Mutating a nanobody against phosphoribosylglycinamide formyltransferase

The surface covered by this nanobody ran across strands and neighboring loops of its target, a gammaproteobacterial phosphoribosylglycinamide formyltransferase, and out to the end of the C-terminal helix. It offered tyrosines, prolines and isoleucines, bordered by charged side chains. All the complexes here were modeled, and every binding outcome is a prediction drawn from them, with nothing measured.

The target sequence was: MKISFLASHGGSSARAIIDAIRTDKLDAEIGVLITNNRDSNILQWCLDNDIEVHHISAKTHRGEDNADEAIQTVLRDANTDLVVCSGYMKKIGPATLRVYPYKILNIHPALLPKFGGIGMYGDHVHRAVLDAGEKESGATVHYVTDNIDEGPIIKQQIIAVDVDDTIESLRNKVQSCEAELYLSALQDILKDE

The starting nanobody, numbered sequentially along its chain rather than by an antibody scheme, was: DVQLVESGGGLVQAGGSLGLSCAASGTTIGRAFLGWYRQAPGKQREMVATSNRDGNLYYADSAKGRFTISRDNAKNTVYLQMNSLKPEDTAVYYCNYLRIRKGLKIADYWGQGTQVTVSS

Structure prediction before any mutation:
Amino acid sequence: MKISFLASHGGSSARAIIDAIRTDKLDAEIGVLITNNRDSNILQWCLDNDIEVHHISAKTHRGEDNADEAIQTVLRDANTDLVVCSGYMKKIGPATLRVYPYKILNIHPALLPKFGGIGMYGDHVHRAVLDAGEKESGATVHYVTDNIDEGPIIKQQIIAVDVDDTIESLRNKVQSCEAELYLSALQDILKDE
Amino acid sequence: DVQLVESGGGLVQAGGSLGLSCAASGTTIGRAFLGWYRQAPGKQREMVATSNRDGNLYYADSAKGRFTISRDNAKNTVYLQMNSLKPEDTAVYYCNYLRIRKGLKIADYWGQGTQVTVSS
């Protein structure tokens, strides 16, 4: 099974998964990484670590529809079986979704279905959790569908929210479990053949 | 052919209880993702409760503590027990079966829906 990646910034989960593949902790092959940001840390990391990387955005391809077609084409040309989103800040378009139905994964830093949807990314999620007075947060690995953050849930990890947590402390708690949760979800998918 | 047949819908007073069932035929529910979704008039369909392939259960916040999803693999049936019903629970409730296996066609089936109406 060949895994390709989408990331907008640091791609911390993508890096951990690639490292797990290269150290034989995950029985998969590395495809390509696609980023929408030319100056992203993940792009430079891919160059430094011999990962085939593509910069595709609405700007590089003269519109969202063209970028979507380019993403789909690159993924197919790489013989991609599964797509892993790692901090990818763009909606997956219909051309890519049509080719990869239930083959695109995402990790969201909340206990979906709560705190998902438009505008719920990064520290916005943690701020919303704290403002709501929630006693629990966590991370969710799910399939990507045409409804943002509403695909079937594969795995969740619950994290306690303490009364004195800040956005930063909650972010760090949630981030600390994300890579292992994603790897565990991928291991379950690979076993279910 | 795969069929999902929901039953148990109806009219109930607020604070009451209702049990929904969804009988599957033409497939087994074994390692499928199973779920209950609902759609109120003028709203998009939303998740109520789901069971992943390993039997882990997930609930919408509006359902947590009041609703229970369960499955009986021997009867090939998935259930939704709804307690402490509120008027805002009024919707058409749909059963979903989703089976994803490497190298096989994705099996994504929906029931026809059952109306739940909660009167105040």

At the outset, the binder's Phe33, Leu98, Ile100 and Ile106 shared a patch formed by the target's Pro101, Tyr102, Tyr143, Pro152 and Ile154. The binder's Tyr58 lay against the target's Ile153 and Gln156, while its Arg31, Arg53 and Arg99 paired with the target's Asp192. Each candidate was made from the best design so far, the incumbent, and compared with it.

The first candidate, R53V in CDR2, seemed not to matter for predicted binding. Arginine had rested against the target's Asp192 and formed a salt bridge with it, whereas valine found no lasting partner. That bridge was apparently dispensable, perhaps because other binder arginines also served Asp192. The starting design remained the incumbent.

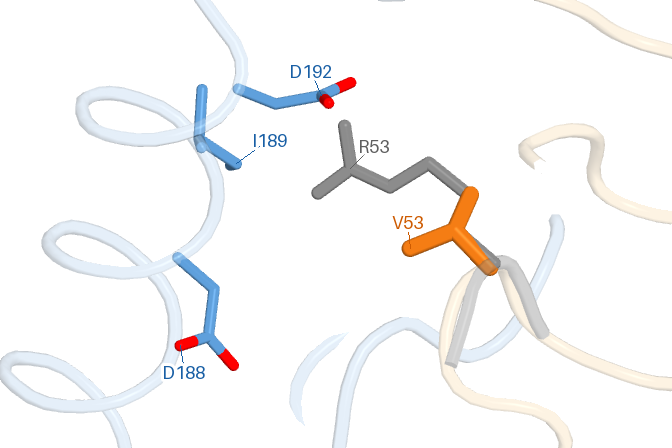
R53V near the target's Asp188, Ile189 and Asp192, with the old side chain in gray, the new one in orange and target residues in blue. The close-ups each come from a single predicted structure, whose polar contacts are dashed; the text goes by what most predictions agree on, which may be fewer bonds.

For F33L in CDR1, the predicted verdict was a severely impaired binder. Phenylalanine had nestled against the target's Tyr143, Pro152 and Ile154, and with leucine the model could not place the nanobody reliably. Leucine is hydrophobic too, so the broad, flat shape of the ring probably mattered.

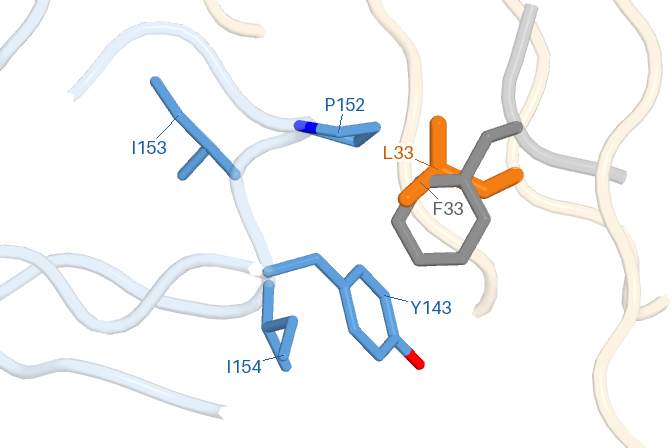
F33L beside the target's Tyr143, Pro152, Ile153 and Ile154.

L98F, in CDR3, was predicted to make binding much weaker. Leucine had touched the target's Tyr102 and Pro152, but phenylalanine yielded no trustworthy arrangement of the complex. There were thus no new contacts to inspect, though a rigid ring may have been too bulky for this space.

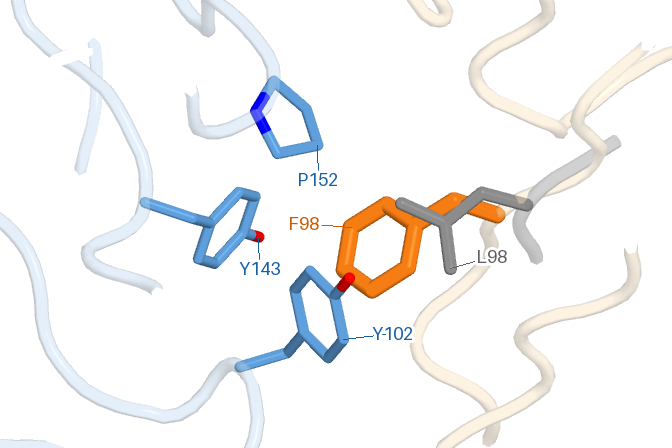
L98F with the target's Tyr102, Tyr143 and Pro152.

The computed outcome for L98M, at the same position, was a loss. Methionine kept the target's Tyr102 and Pro152 and also reached Tyr143. Elsewhere, the binder's Leu104 met the target's Met1 and Asp81, and its Asp108 settled against Tyr102, but its Ile100 left that tyrosine and its Asp61 lost a salt bridge to the target's Lys114. The longer, more flexible side chain may have unsettled its neighbors more than the extra reach was worth.

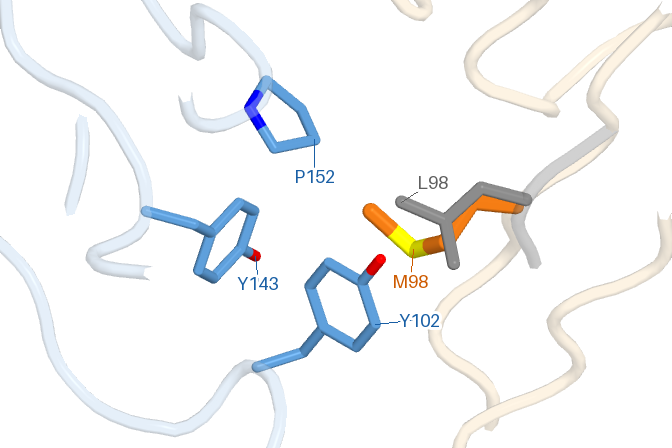
L98M with the target's Tyr102, Tyr143 and Pro152.

Modeling suggested that with F33D the binder lost much of its affinity. Where the ring had covered the target's Tyr143, Pro152 and Ile154, there was now a short, charged side chain, and no dependable binding geometry emerged. Burying a carboxylate against a largely nonpolar surface means stripping away its water with little in return, a likely penalty on top of losing the ring.

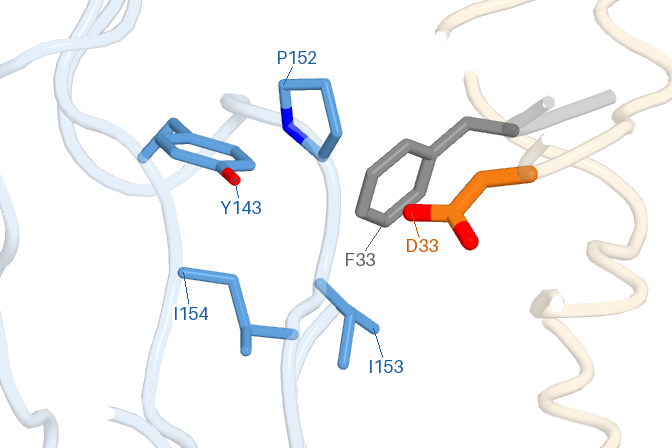
F33D beside the target's Tyr143, Pro152, Ile153 and Ile154.

Y58F, in CDR2, made for a better binder in the model. Phenylalanine lay against the target's Ile153 and Gln156 just as tyrosine had, while the binder's Asp108 lost a hydrogen bond to the target's Tyr102. These contacts did not explain the gain, although shedding a hydroxyl can help when it is partly buried without a good partner. This candidate became the incumbent, and Phe58 was carried forward.

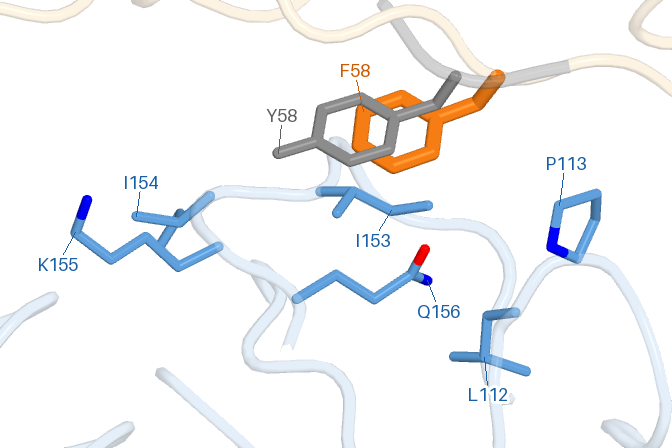
Y58F among the target's Leu112, Pro113, Ile153, Ile154, Lys155 and Gln156.

I100P, in CDR3, appeared to hurt predicted binding. Isoleucine had spanned the target's Tyr102 and Tyr143, and proline held only Tyr143. The binder's Phe33, Lys102 and Ile106 also let go of the target's Pro152, Met1 and Pro101, respectively. A new salt bridge from the binder's Arg31 to the target's Asp188, and a contact from its Leu104 to the target's Lys103, did not compensate. Proline restricts the backbone, so it plausibly reshaped the loop as well as shortening its reach.

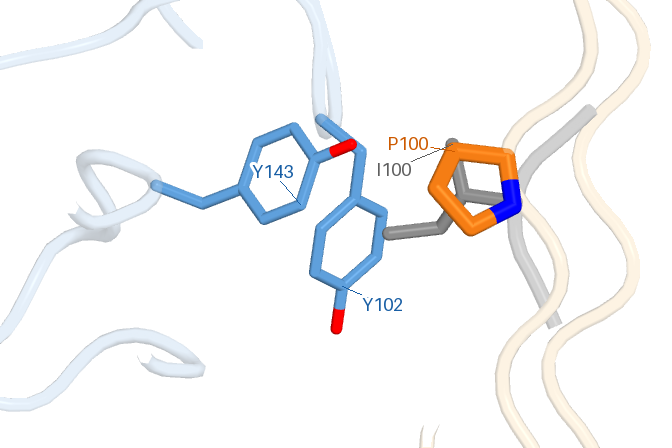
I100P next to the target's Tyr102 and Tyr143.

The model judged R53D a badly impaired binder. A salt bridge to the target's Asp192 gave way to a negative charge close to that same aspartate. In CDR3, the binder's Lys102 left the target's Met1, and its Leu104 met the target's Met1, Asp81 and Lys103. Since valine had been tolerated at position 53 in the starting design, repulsion was a likelier cause than the missing bridge.

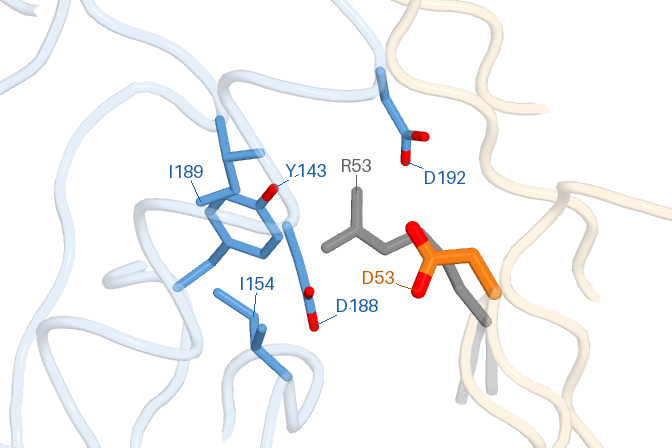
R53D near the target's Tyr143, Ile154, Asp188, Ile189 and Asp192.

On the next prediction, F58T would make binding far weaker. Threonine retained the target's Ile153 and picked up Pro113, but gave up Gln156. A small, polar side chain presumably could not cover the area that the ring had.

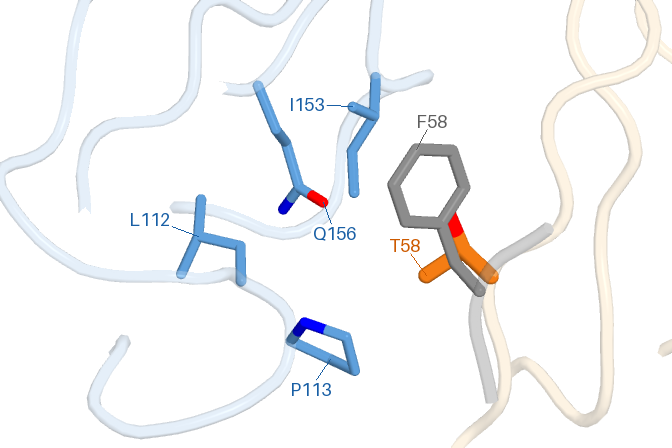
F58T with the target's Leu112, Pro113, Ile153 and Gln156.

For F58V, the predicted outcome against the incumbent was a heavy loss. Valine touched only the target's Ile153, again giving up Gln156. It is about the size of threonine but has no hydroxyl, so the shared problem was probably the absent ring more than polarity.

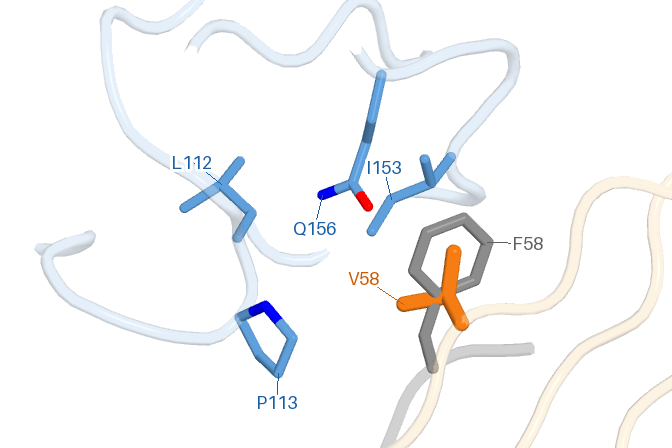
F58V with the target's Leu112, Pro113, Ile153 and Gln156.

With R101G, in CDR3, modeling suggested that the binder retained its affinity. Arginine had only grazed the target's Asp192, and glycine made no persistent contact. The binder's Lys102 left the target's Met1, while its Leu104 reached the target's Met1 and Lys103. Arg101 apparently contributed little, but removing it brought no advantage, and the incumbent stayed.

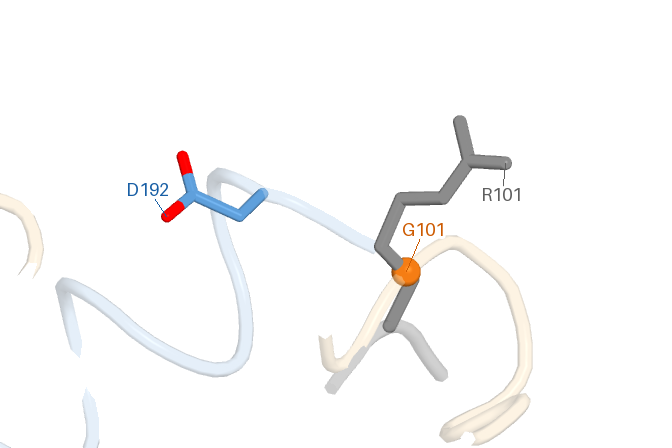
R101G near the target's Asp192.

D54S, in CDR2, made for a worse binder by prediction. In the incumbent, this aspartate formed a salt bridge with the target's Lys155 while sitting near the like charge of the target's Asp188. Serine engaged neither. The attraction had presumably been worth more than the repulsion cost, which shows why a charge should be judged against all its neighbors.

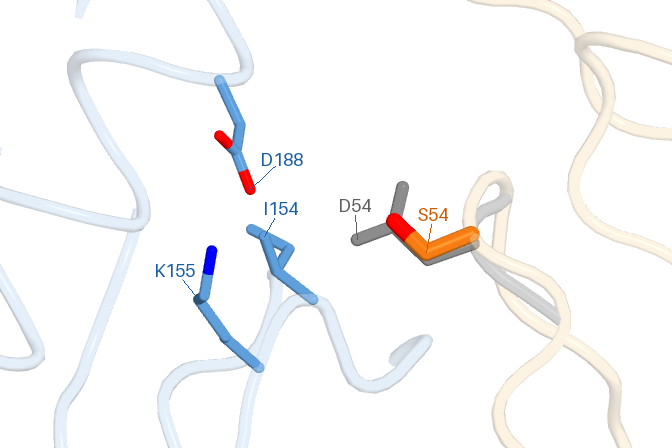
D54S near the target's Ile154, Lys155 and Asp188.

F33M seemed to harm binding in the model. Methionine kept the target's Pro152 but lost Tyr143 and Ile154, although the binder's Asp108 regained its hydrogen bond to the target's Tyr102. The setback was milder than those with leucine or aspartate in the starting design. A flexible chain could perhaps fill part of the ring's space without reproducing its broad face.

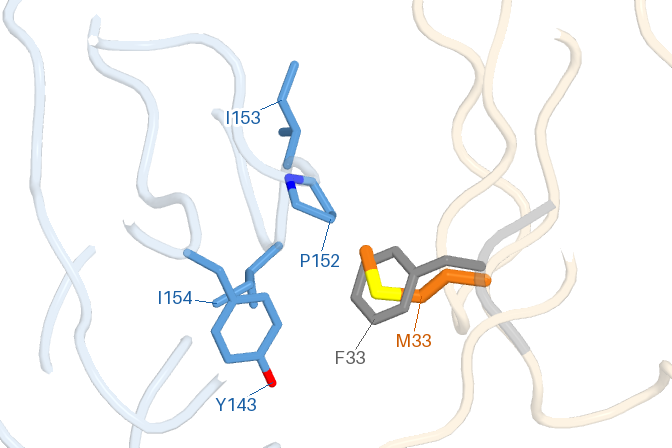
F33M beside the target's Tyr143, Pro152, Ile153 and Ile154.

For I106M, in CDR3, the computed verdict was an impaired binder. Isoleucine had leaned on the target's Pro101 and Tyr102 together, and methionine touched Tyr102 alone. The compact, branched shape probably suited these adjacent residues better than a long, unbranched one.

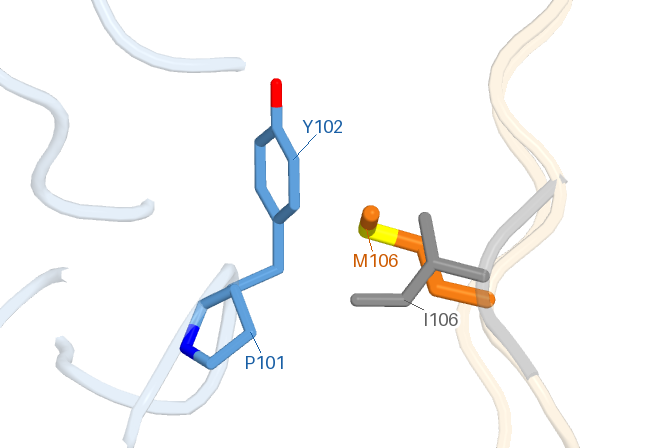
I106M next to the target's Pro101 and Tyr102.

L98I was predicted to weaken binding. Isoleucine kept the target's Tyr102 but lost Pro152. Farther along CDR3, the binder's Lys102 released the target's Met1, and its Leu104 met the target's Met1, Asp81 and Lys103. Leucine and isoleucine differ only in where they branch, so this result, together with phenylalanine and methionine, suggested a site with a close preference for leucine's shape.

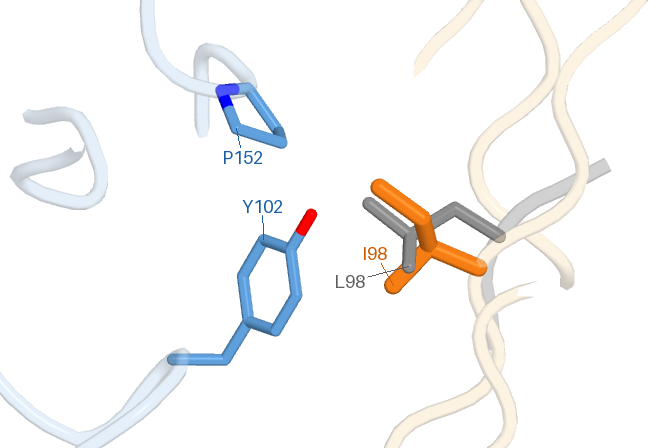
L98I with the target's Tyr102 and Pro152.

The modeled outcome for G103N, in CDR3, was a gain. Neither glycine nor asparagine held a stable contact with the target, so the contacts offered no explanation. Replacing glycine can limit a loop's flexibility and favor its bound shape, but that was only a possibility here. This candidate became the incumbent.

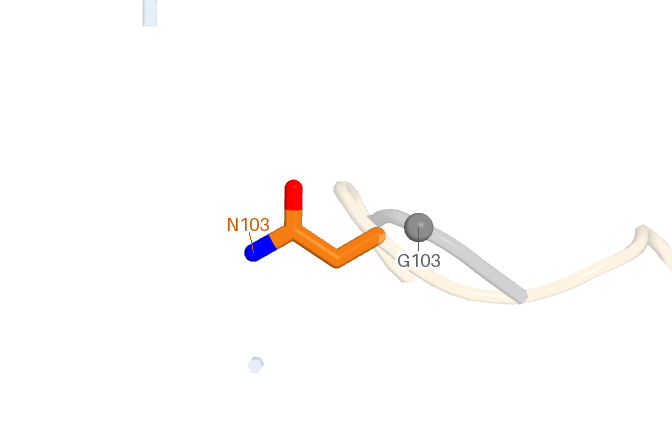
G103N, with no target residue close enough to be drawn.

That design, carrying Y58F and G103N, was the best overall and was predicted to bind far better than the start, though confidence in its modeled interface was only moderate.

Its sequence was: DVQLVESGGGLVQAGGSLGLSCAASGTTIGRAFLGWYRQAPGKQREMVATSNRDGNLFYADSAKGRFTISRDNAKNTVYLQMNSLKPEDTAVYYCNYLRIRKNLKIADYWGQGTQVTVSS

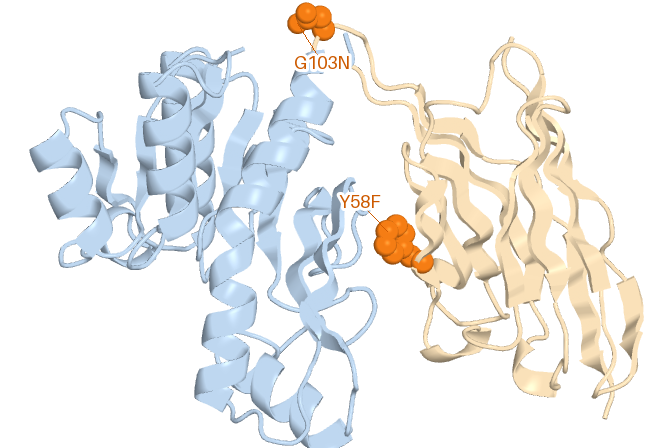
The whole final complex, with the target in pale blue, the binder in pale orange and the side chains that differ from the start as orange spheres.

Taken together, the predictions favored closely fitted hydrophobic side chains at the heart of the interface. On the binder, that meant Phe33 against the target's Tyr143 and Pro152, Leu98 against Tyr102 and Pro152, Ile100 across Tyr102 and Tyr143, and Ile106 against Pro101 and Tyr102. Every replacement tried at those positions was predicted to bind less well, even the conservative ones. Position 58, over the target's Ile153, did best with an aromatic ring, and with phenylalanine ahead of tyrosine.

Around that core, the predictions favored keeping the binder's Asp54 opposite the target's Lys155, and asparagine over glycine at binder position 103. The arginines at 53 and 101 could each be given up with little predicted effect, while Arg31 and Arg99, still paired with the target's Asp192, went untested. The changes to avoid, on these predictions, were an acid at 53 facing Asp192, loss of the ring at 33 or 58, a ring at 98, and proline at 100.